Q: A tryptophan juts from a helix of the target, 4a-hydroxytetrahydrobiopterin dehydratase from Gammaproteobacteria, and a 72-residue minibinder is modelled lying against it.

The target is: MDLRTLHCRHRGSDERLDADEARELLAYLDPRWSLTDDAPAITAQITLANFSELMLFLQALAWISHTEDHHPEVCYTYRDCTITYSTHSAGGLTRNDFICAVRVDDLLRQYRETRPSDPA

The starting binder is: GGFDEAFKEFLENASEEELEELEENMKREYKIIYRILREMGYSKKEARETVKLMKKYFKKNYPNFKFKFLKN

Backbone model:
């Protein structure tokens, strides 16, 4: 399955993933993602290079989330943030959560690969 | 807003070096967003329009902070 070819859409409880399905999709994500213990969600802790990169990352995330109409919960301090996905309308995890998570991975890869390494 | 408030606080308190870094990061950001949207299957027109809206949003919501690359 190629999550990058999929788009989010409204999903209800009939599309909620079971534990085995969620674990299979989790394997397609960067290891930063894990299942939460207290609710059916996936979460990642992320550290950016500095506060300005964090702020721009959150702005990019907001615009991508808007285009997919699927939004994470975000908590942040300084240059660190925690991103959590779940599908409220389904009462748990759906493909939407993993589709969006893989795009967060792509965004972070782009930041890493294009970050100025030269102090010039 | 939490994000808008945090970003406004950053802009108000940032050093000259931090603002220069932000400007370079914003140029990079818009290129990254364009690329990500294209990889998501959005057309060139749709991706350009989204980046244009992002730039308009910045100018509207942070009018006291004008970077040269946003004037075009």
């Amino acid at each position: 399955m190629d999550l990058r070819t999929l788009h989010c859409r409204h999903r209800g409880s009939d599309e909620r993933l079971d534990a085995d399905e969620a674990r299979e999709l989790l394997a397609y994500l960067d290891p930063r993602w894990s299942l939460t213990d207290d609710a059916p969600a996936i979460t990642a802790q992320i550290t950016l290079a500095n506060f300005s990169e964090l702020m721009l990352f959150l702005q990019a995330l907001a615009w991508i989330s808007h285009t997919e109409d699927h939004h994470p919960e975000v908590c942040y301090t300084y240059r660190d943030c925690t991103i959590t996905y779940s599908t409220h309308s389904a009462g748990g995890l759906t493909r939407n959560d993993f589709i969006c998570a893989v795009r967060v991975d792509d965004l972070l890869r782009q930041y890493r690969e294009t970050r100025p390494s030269d102090p010039a | 807003g939490g994000f808008d408030e945090a970003f406004k606080e950053f802009l108000e308190n940032a050093s000259e070096e931090e603002l220069e870094e932000l400007e370079e990061n914003m140029k990079r950001e818009y290129k990254i967003i364009y690329r990500i949207l294209r990889e998501m299957g959005y057309s060139k027109k749709e991706a350009r329009e989204t980046v244009k809206l992002m730039k308009k949003y910045f100018k509207k919501n942070y009018p006291n902070f004008k970077f040269k690359f946003l004037k075009n």

How is each binder mutant judged?

A: Every verdict on binding comes from assessing a predicted interface, so structures and outcomes alike are computed rather than measured. Each mutant is compared with the parent, the best design so far.

Q: Binder Arg28 forms a salt bridge with target Glu53 and hydrogen bonds to Tyr111 and Thr114, while binder Ile32 lies against target Gln110 and Tyr111. Will Arg28 to Val with Ile32 to Glu let the binder engage more strongly?

A: No, far less strongly, by prediction. No reliable pose emerges. Removing polar links while putting charge into a packed position may explain it.

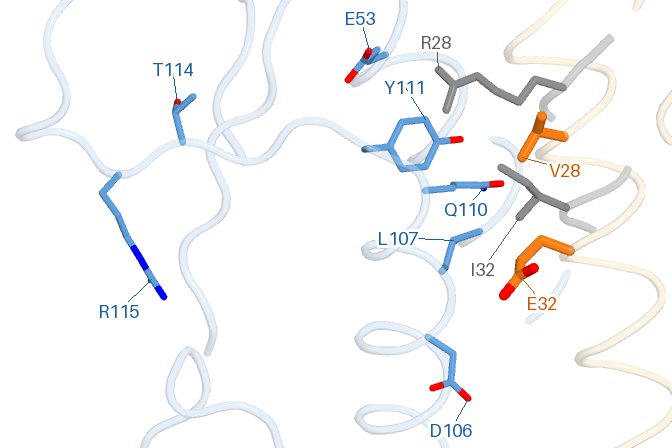
Arg28 to Val and Ile32 to Glu, with old side chains gray, new ones orange, and target residues including Glu53 and Tyr111 blue. Only one of the repeated predictions is pictured each time, with dashes for its possible hydrogen bonds; the text follows the consensus of the predictions, so the two can differ.

Q: Binder Ala6 touches target Met55 and Tyr76, and binder Ile33 touches target Ala60. Would Ala6 to Leu with Ile33 to Lys bind less well than the parent?

A: Yes, predicted binding is much poorer, and the binder's placement is uncertain. Leucine may crowd its neighbours, or lysine may bury a charge.

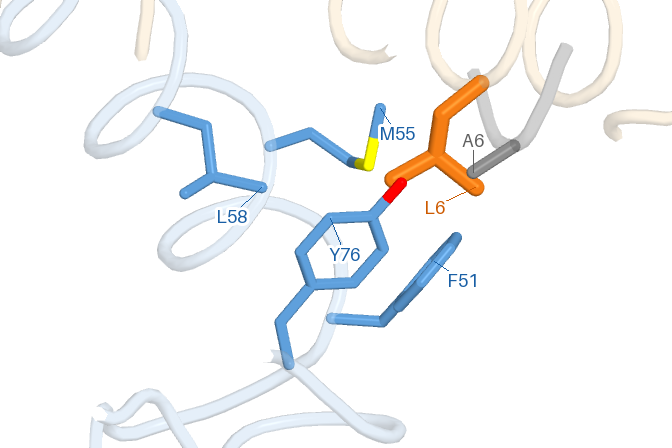
Ala6 to Leu, near target Met55 and Tyr76.

Q: Binder Glu29 touches target Leu56 and hydrogen bonds to Tyr111, which binder Ile32 also contacts. Should I expect Glu29 to Phe with Ile32 to Val to leave binding intact, or change it?

A: Expect a change for the better, making this the parent. Phe29 nestles among target Leu56, Phe57, Leu107 and Tyr111, and Val32 adds target Leu107. Binder Arg28 loses its salt bridge, but covering this nonpolar patch probably outweighs that.

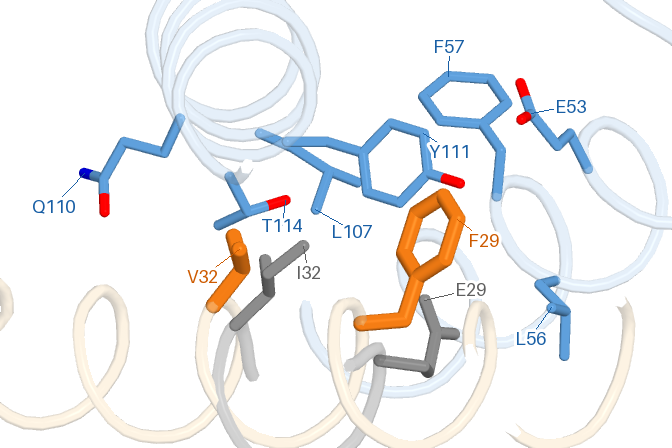
Glu29 to Phe and Ile32 to Val, near target Phe57, Leu107 and Tyr111.

Q: Binder Phe3 rests on target Met55, Leu58, Gln59 and Tyr76, and binder Met26 on target Leu56. Does Phe3 to Met with Met26 to Tyr do anything to binding?

A: Yes, it weakens predicted binding. Tyr26 still meets target Leu56, but Met3 keeps only target Met55 and Leu58, so the lost ring may be responsible.

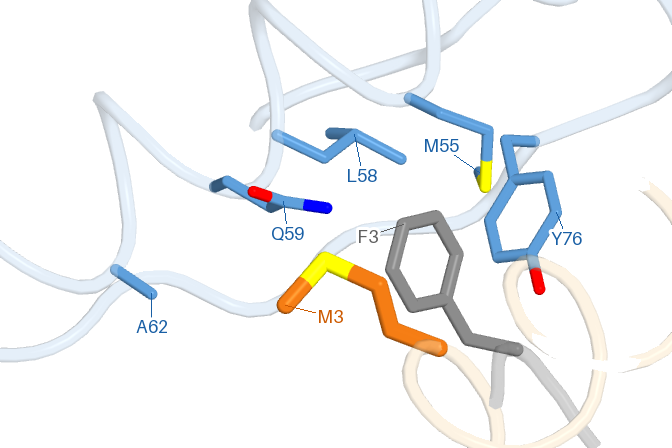
Phe3 to Met, near target Met55, Leu58 and Tyr76.

Q: Binder Asn25 hydrogen bonds to target Tyr111, and binder Ile33 sits on target Ala60. With Asn25 to Asp and Ile33 to Met, does the binder hold on any differently?

A: Yes, its modelled hold is far weaker. Met33 keeps target Ala60, but Asp25 loses the hydrogen bond, and binder Ile36 leaves target Ile64. Nearby target Glu53 may repel the new acid.

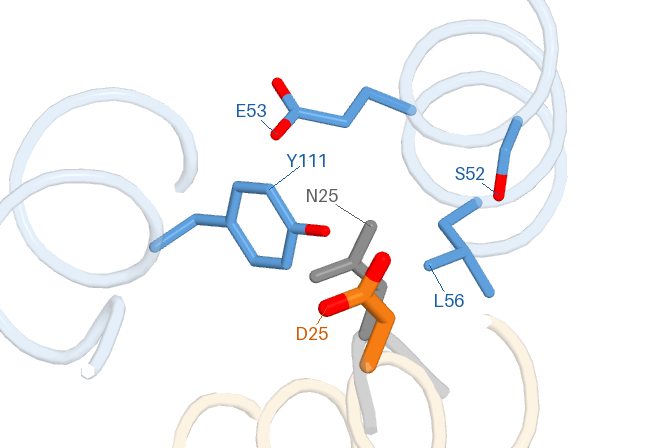
Asn25 to Asp, near target Glu53 and Tyr111.

Q: Binder Met26 meets target Leu56, and binder Ile36 meets target Ile64, Asp106 and Leu107. Will Met26 to Tyr with Ile36 to Gly engage the target more strongly?

A: No, far less strongly in the prediction, which gives no dependable complex. Glycine probably leaves a gap and loosens the helix, though tyrosine may contribute.

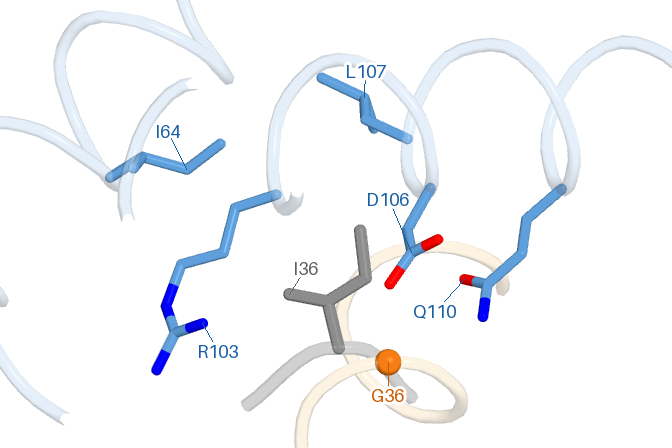
Ile36 to Gly, near target Ile64, Asp106 and Leu107.

Q: Binder Phe10 lies on target Phe51 and Ser52, and binder Ile36 spans target Ile64 and Leu107. Would Phe10 to Asn with Ile36 to Leu bind less well?

A: Yes, it is predicted to bind far less well. No pose is trustworthy, but losing the aromatic partner of target Phe51 is a plausible cause.

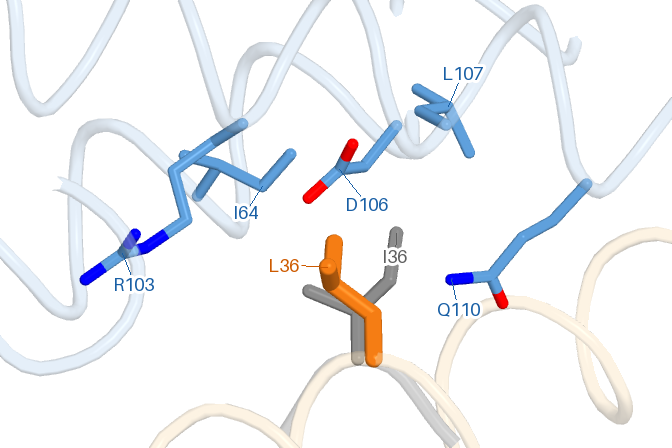
Ile36 to Leu, near target Ile64 and Leu107.

Q: Binder Phe7 touches target Met55. Should I expect Phe7 to Met, paired with that same Ile36 to Leu, to preserve binding or change it?

A: Expect a change for the worse. Met7 retains target Met55, while Leu36 keeps only target Leu107. Leucine's different branching may fit this spot poorly.

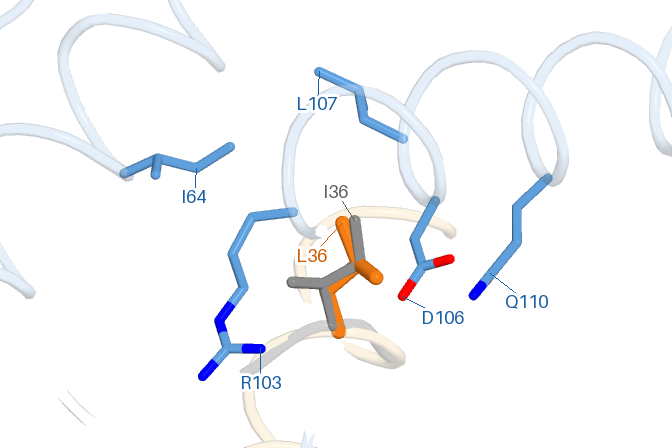
Ile36 to Leu, near target Ile64, Asp106 and Leu107.

Q: Binder Arg28 hydrogen bonds to target Tyr111 and Thr114, and binder Ile36 still meets target Ile64, Asp106 and Leu107. Does Arg28 to Phe with Ile36 to Lys affect binding at all?

A: Yes, computed binding weakens sharply, leaving no credible pose. Phenylalanine cannot make arginine's side-chain hydrogen bonds, which may matter, but lysine's share is unknown.

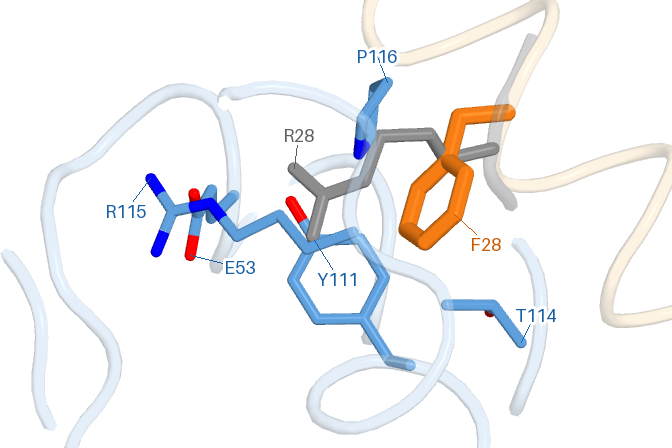
Arg28 to Phe, near target Tyr111 and Thr114.

Q: Binder Glu16 has no lasting contact with the target. If we swap in Glu16 to Pro, is the hold any different?

A: Not really; the predicted hold is about the same, and the parent stays. Pro16 also makes no consistent contact, and proline is probably tolerated so near the start of a helix.

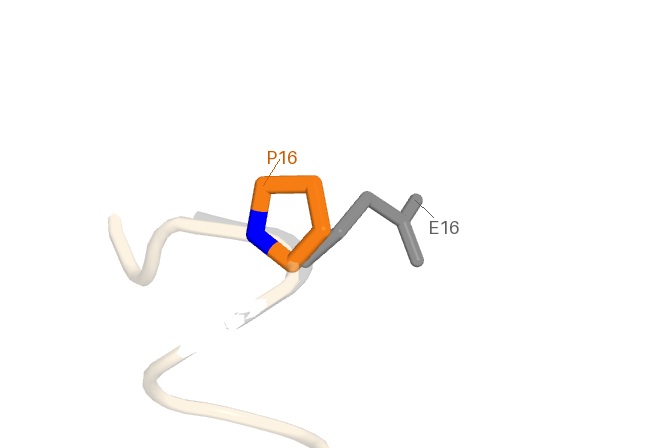
Glu16 to Pro, with no target residue close enough to draw.

Q: Binder Phe3 sits among target Met55, Leu58, Gln59 and Tyr76, and binder Asn25 bonds to target Tyr111. Will Phe3 to Tyr with Asn25 to Tyr strengthen engagement?

A: No, modelled engagement is far weaker, and the binder cannot be placed reliably. The added hydroxyl may suit position 3 poorly, or a ring may crowd position 25.

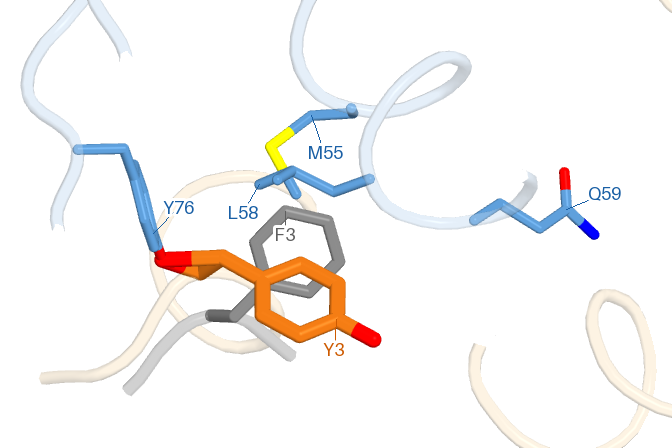
Phe3 to Tyr, near target Met55, Leu58 and Tyr76.

Q: Binder Phe29 covers target Leu56, Phe57, Leu107 and Tyr111, and binder Ile36 contacts target Ile64, Asp106 and Leu107. Would Phe29 to Trp with Ile36 to Tyr bind less well than the parent?

A: No, it is predicted to bind better, and both mutations carry forward. Both keep those partners, while Trp29 adds a hydrogen bond to target Glu53 and Tyr36 reaches target Arg103. Binder Asn25 shifts its bond to target Ser52. Large rings with polar groups probably suit this greasy patch with charged edges.

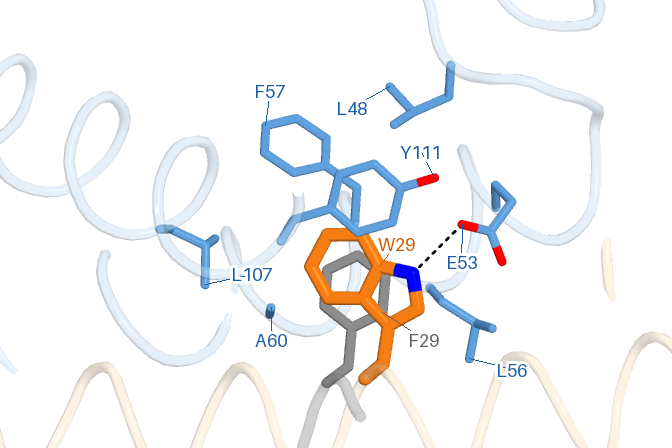
Phe29 to Trp, near target Glu53, Phe57 and Tyr111.

Q: Binder Arg35 touches target Gln110, hydrogen bonds to Thr114 and forms a salt bridge with Asp118. Should I expect Arg35 to Leu to leave binding intact?

A: No, expect it to worsen. Leu35 only grazes target Gln110 and Thr114, so arginine's reach and polar bonds appear to matter.

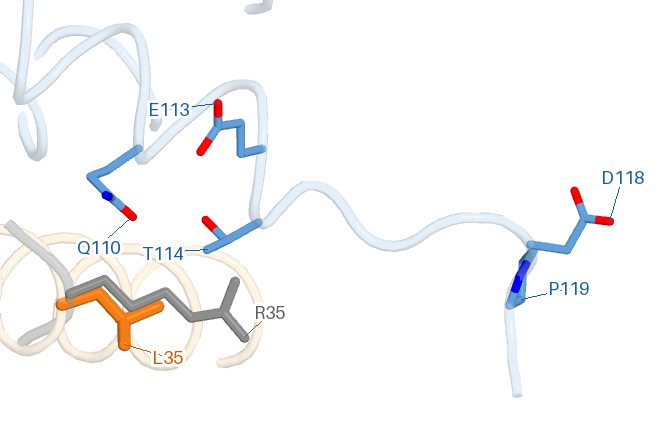
Arg35 to Leu, near target Gln110, Thr114 and Asp118.

Q: Binder Phe10 contacts target Phe51 and Ser52, and binder Leu22 also meets that serine. Does Phe10 to Tyr with Leu22 to Ala do anything to binding?

A: Yes, it strengthens predicted binding and becomes the parent. Tyr10 keeps only target Phe51, and Ala22 hardly reaches the target, so their own contacts don't explain it. The binder may settle differently, since its Phe7 gains target Ser52 and its Asn25 bonds to target Asn50.

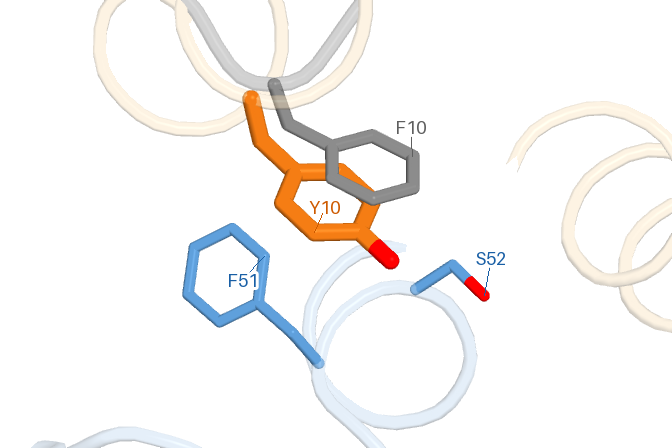
Phe10 to Tyr, near target Phe51 and Ser52.

Q: Binder Tyr10 rests on target Phe51, and binder Arg35 engages target Gln110, Thr114 and Asp118. With Tyr10 to Lys and Arg35 to Tyr, does the binder hold on differently?

A: Yes, it loses much of its computed hold. Lys10 still touches target Phe51, while Tyr35 keeps only target Gln110. The missing salt bridge and the lost ring at position 10 could both hurt.

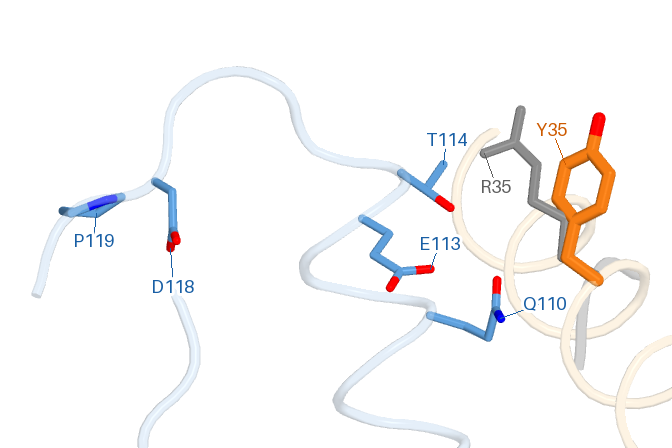
Arg35 to Tyr, near target Gln110 and Asp118.

Q: Binder Arg28 bonds to the backbone of target Tyr111 and Thr114, and binder Tyr36 covers target Ile64, Arg103, Asp106 and Leu107. Will Arg28 to Gln with Tyr36 to Arg engage more strongly?

A: No, about as strongly, by prediction, so the parent stays. Gln28 lies against target Tyr111 and Pro116 without those bonds. Arg36 keeps target Leu107 and forms a salt bridge with target Asp106, but approaches the target's positive Arg109. Gains and losses may cancel.

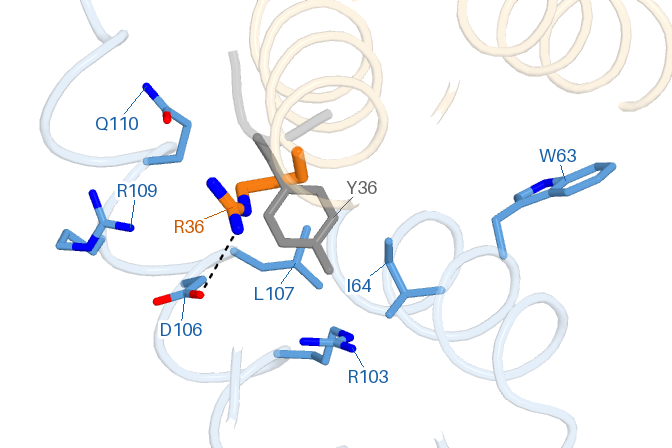
Tyr36 to Arg, near target Asp106, Leu107 and Arg109.

Q: Binder Ala6 now only brushes target Phe51 and Tyr76. Would the Ala6 to Gly mutant bind less well?

A: Yes, less well in the prediction. Gly6 just skims target Phe51, and new contacts to target Gln59 appear elsewhere. Contacts explain little here; glycine may destabilise the binder's first helix.

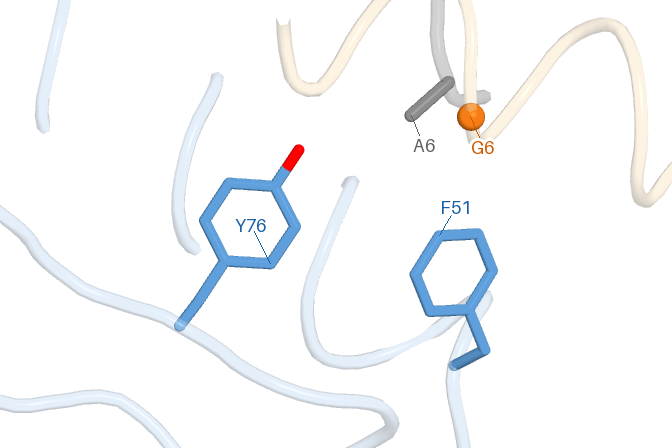
Ala6 to Gly, near target Phe51 and Tyr76.

Q: Binder Ile33 touches target Ala60. Should I expect Ile33 to Met alone to leave binding intact, or change it?

A: Expect an improvement, and the mutation is kept. Met33 reaches target Trp63 as well as Ala60, and binder Trp29 gains that alanine too. A longer, flexible, uncharged chain seems to fill the space better. This points to Asp25 as the problem in the earlier pairing, although that parent differs.

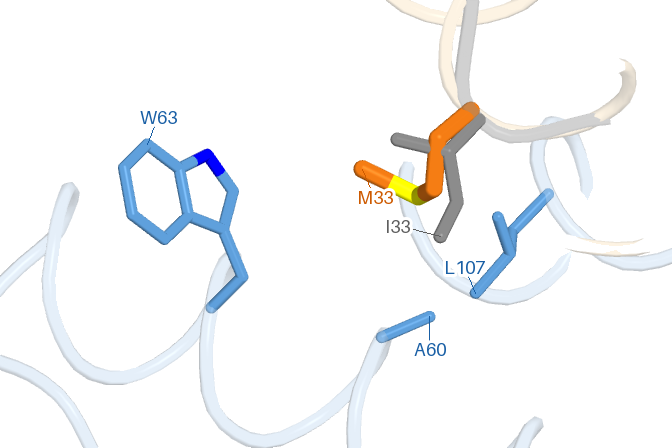
Ile33 to Met, near target Ala60, Trp63 and Leu107.

Q: Which design comes out best overall?

A: This one, which is predicted to bind far better than the start. It carries Phe10 to Tyr, Leu22 to Ala, Glu29 to Trp, Ile32 to Val, Ile33 to Met and Ile36 to Tyr.

Its sequence is: GGFDEAFKEYLENASEEELEEAEENMKRWYKVMYRYLREMGYSKKEARETVKLMKKYFKKNYPNFKFKFLKN

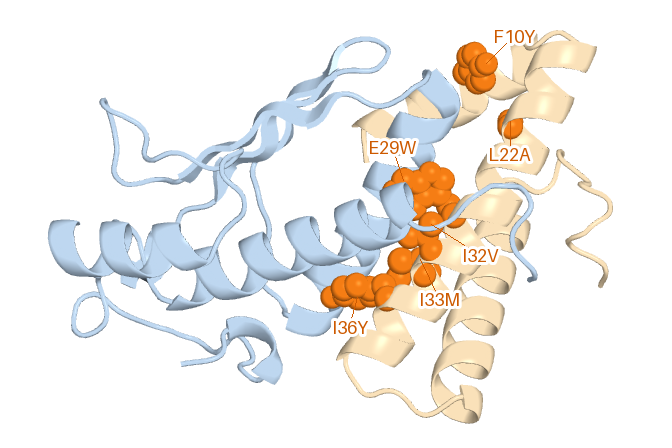
The whole final complex, with the target pale blue, the binder pale orange and side chains that differ from the start as orange spheres.

Q: What does this target want from a binder?

A: The predictions favor a nonpolar core on the binder's second helix. That means a large aromatic at 29 against target Leu56, Phe57, Leu107 and Tyr111, a compact hydrophobic residue at 32, and methionine at 33 reaching target Trp63. Binder position 36 suits tyrosine, with arginine tolerated in one pairing. On the first helix, they favor phenylalanine at 3 and 7 around target Met55, and an aromatic at 10 against target Phe51.

Around that core, they favor polar links: binder Asn25 to target Asn50 and Ser52, a long polar side chain at 28, and binder Arg35 to target Thr114 and Asp118.

They disfavor glycine within the helices, charge at binder positions 32 and 33, an acid at 25, leucine or lysine at 36, and hydrophobic replacements at 28 or 35. Most of these preferences rest on paired mutations, so the clearest are those seen singly: alanine over glycine at 6, methionine over isoleucine at 33, and arginine over leucine at 35.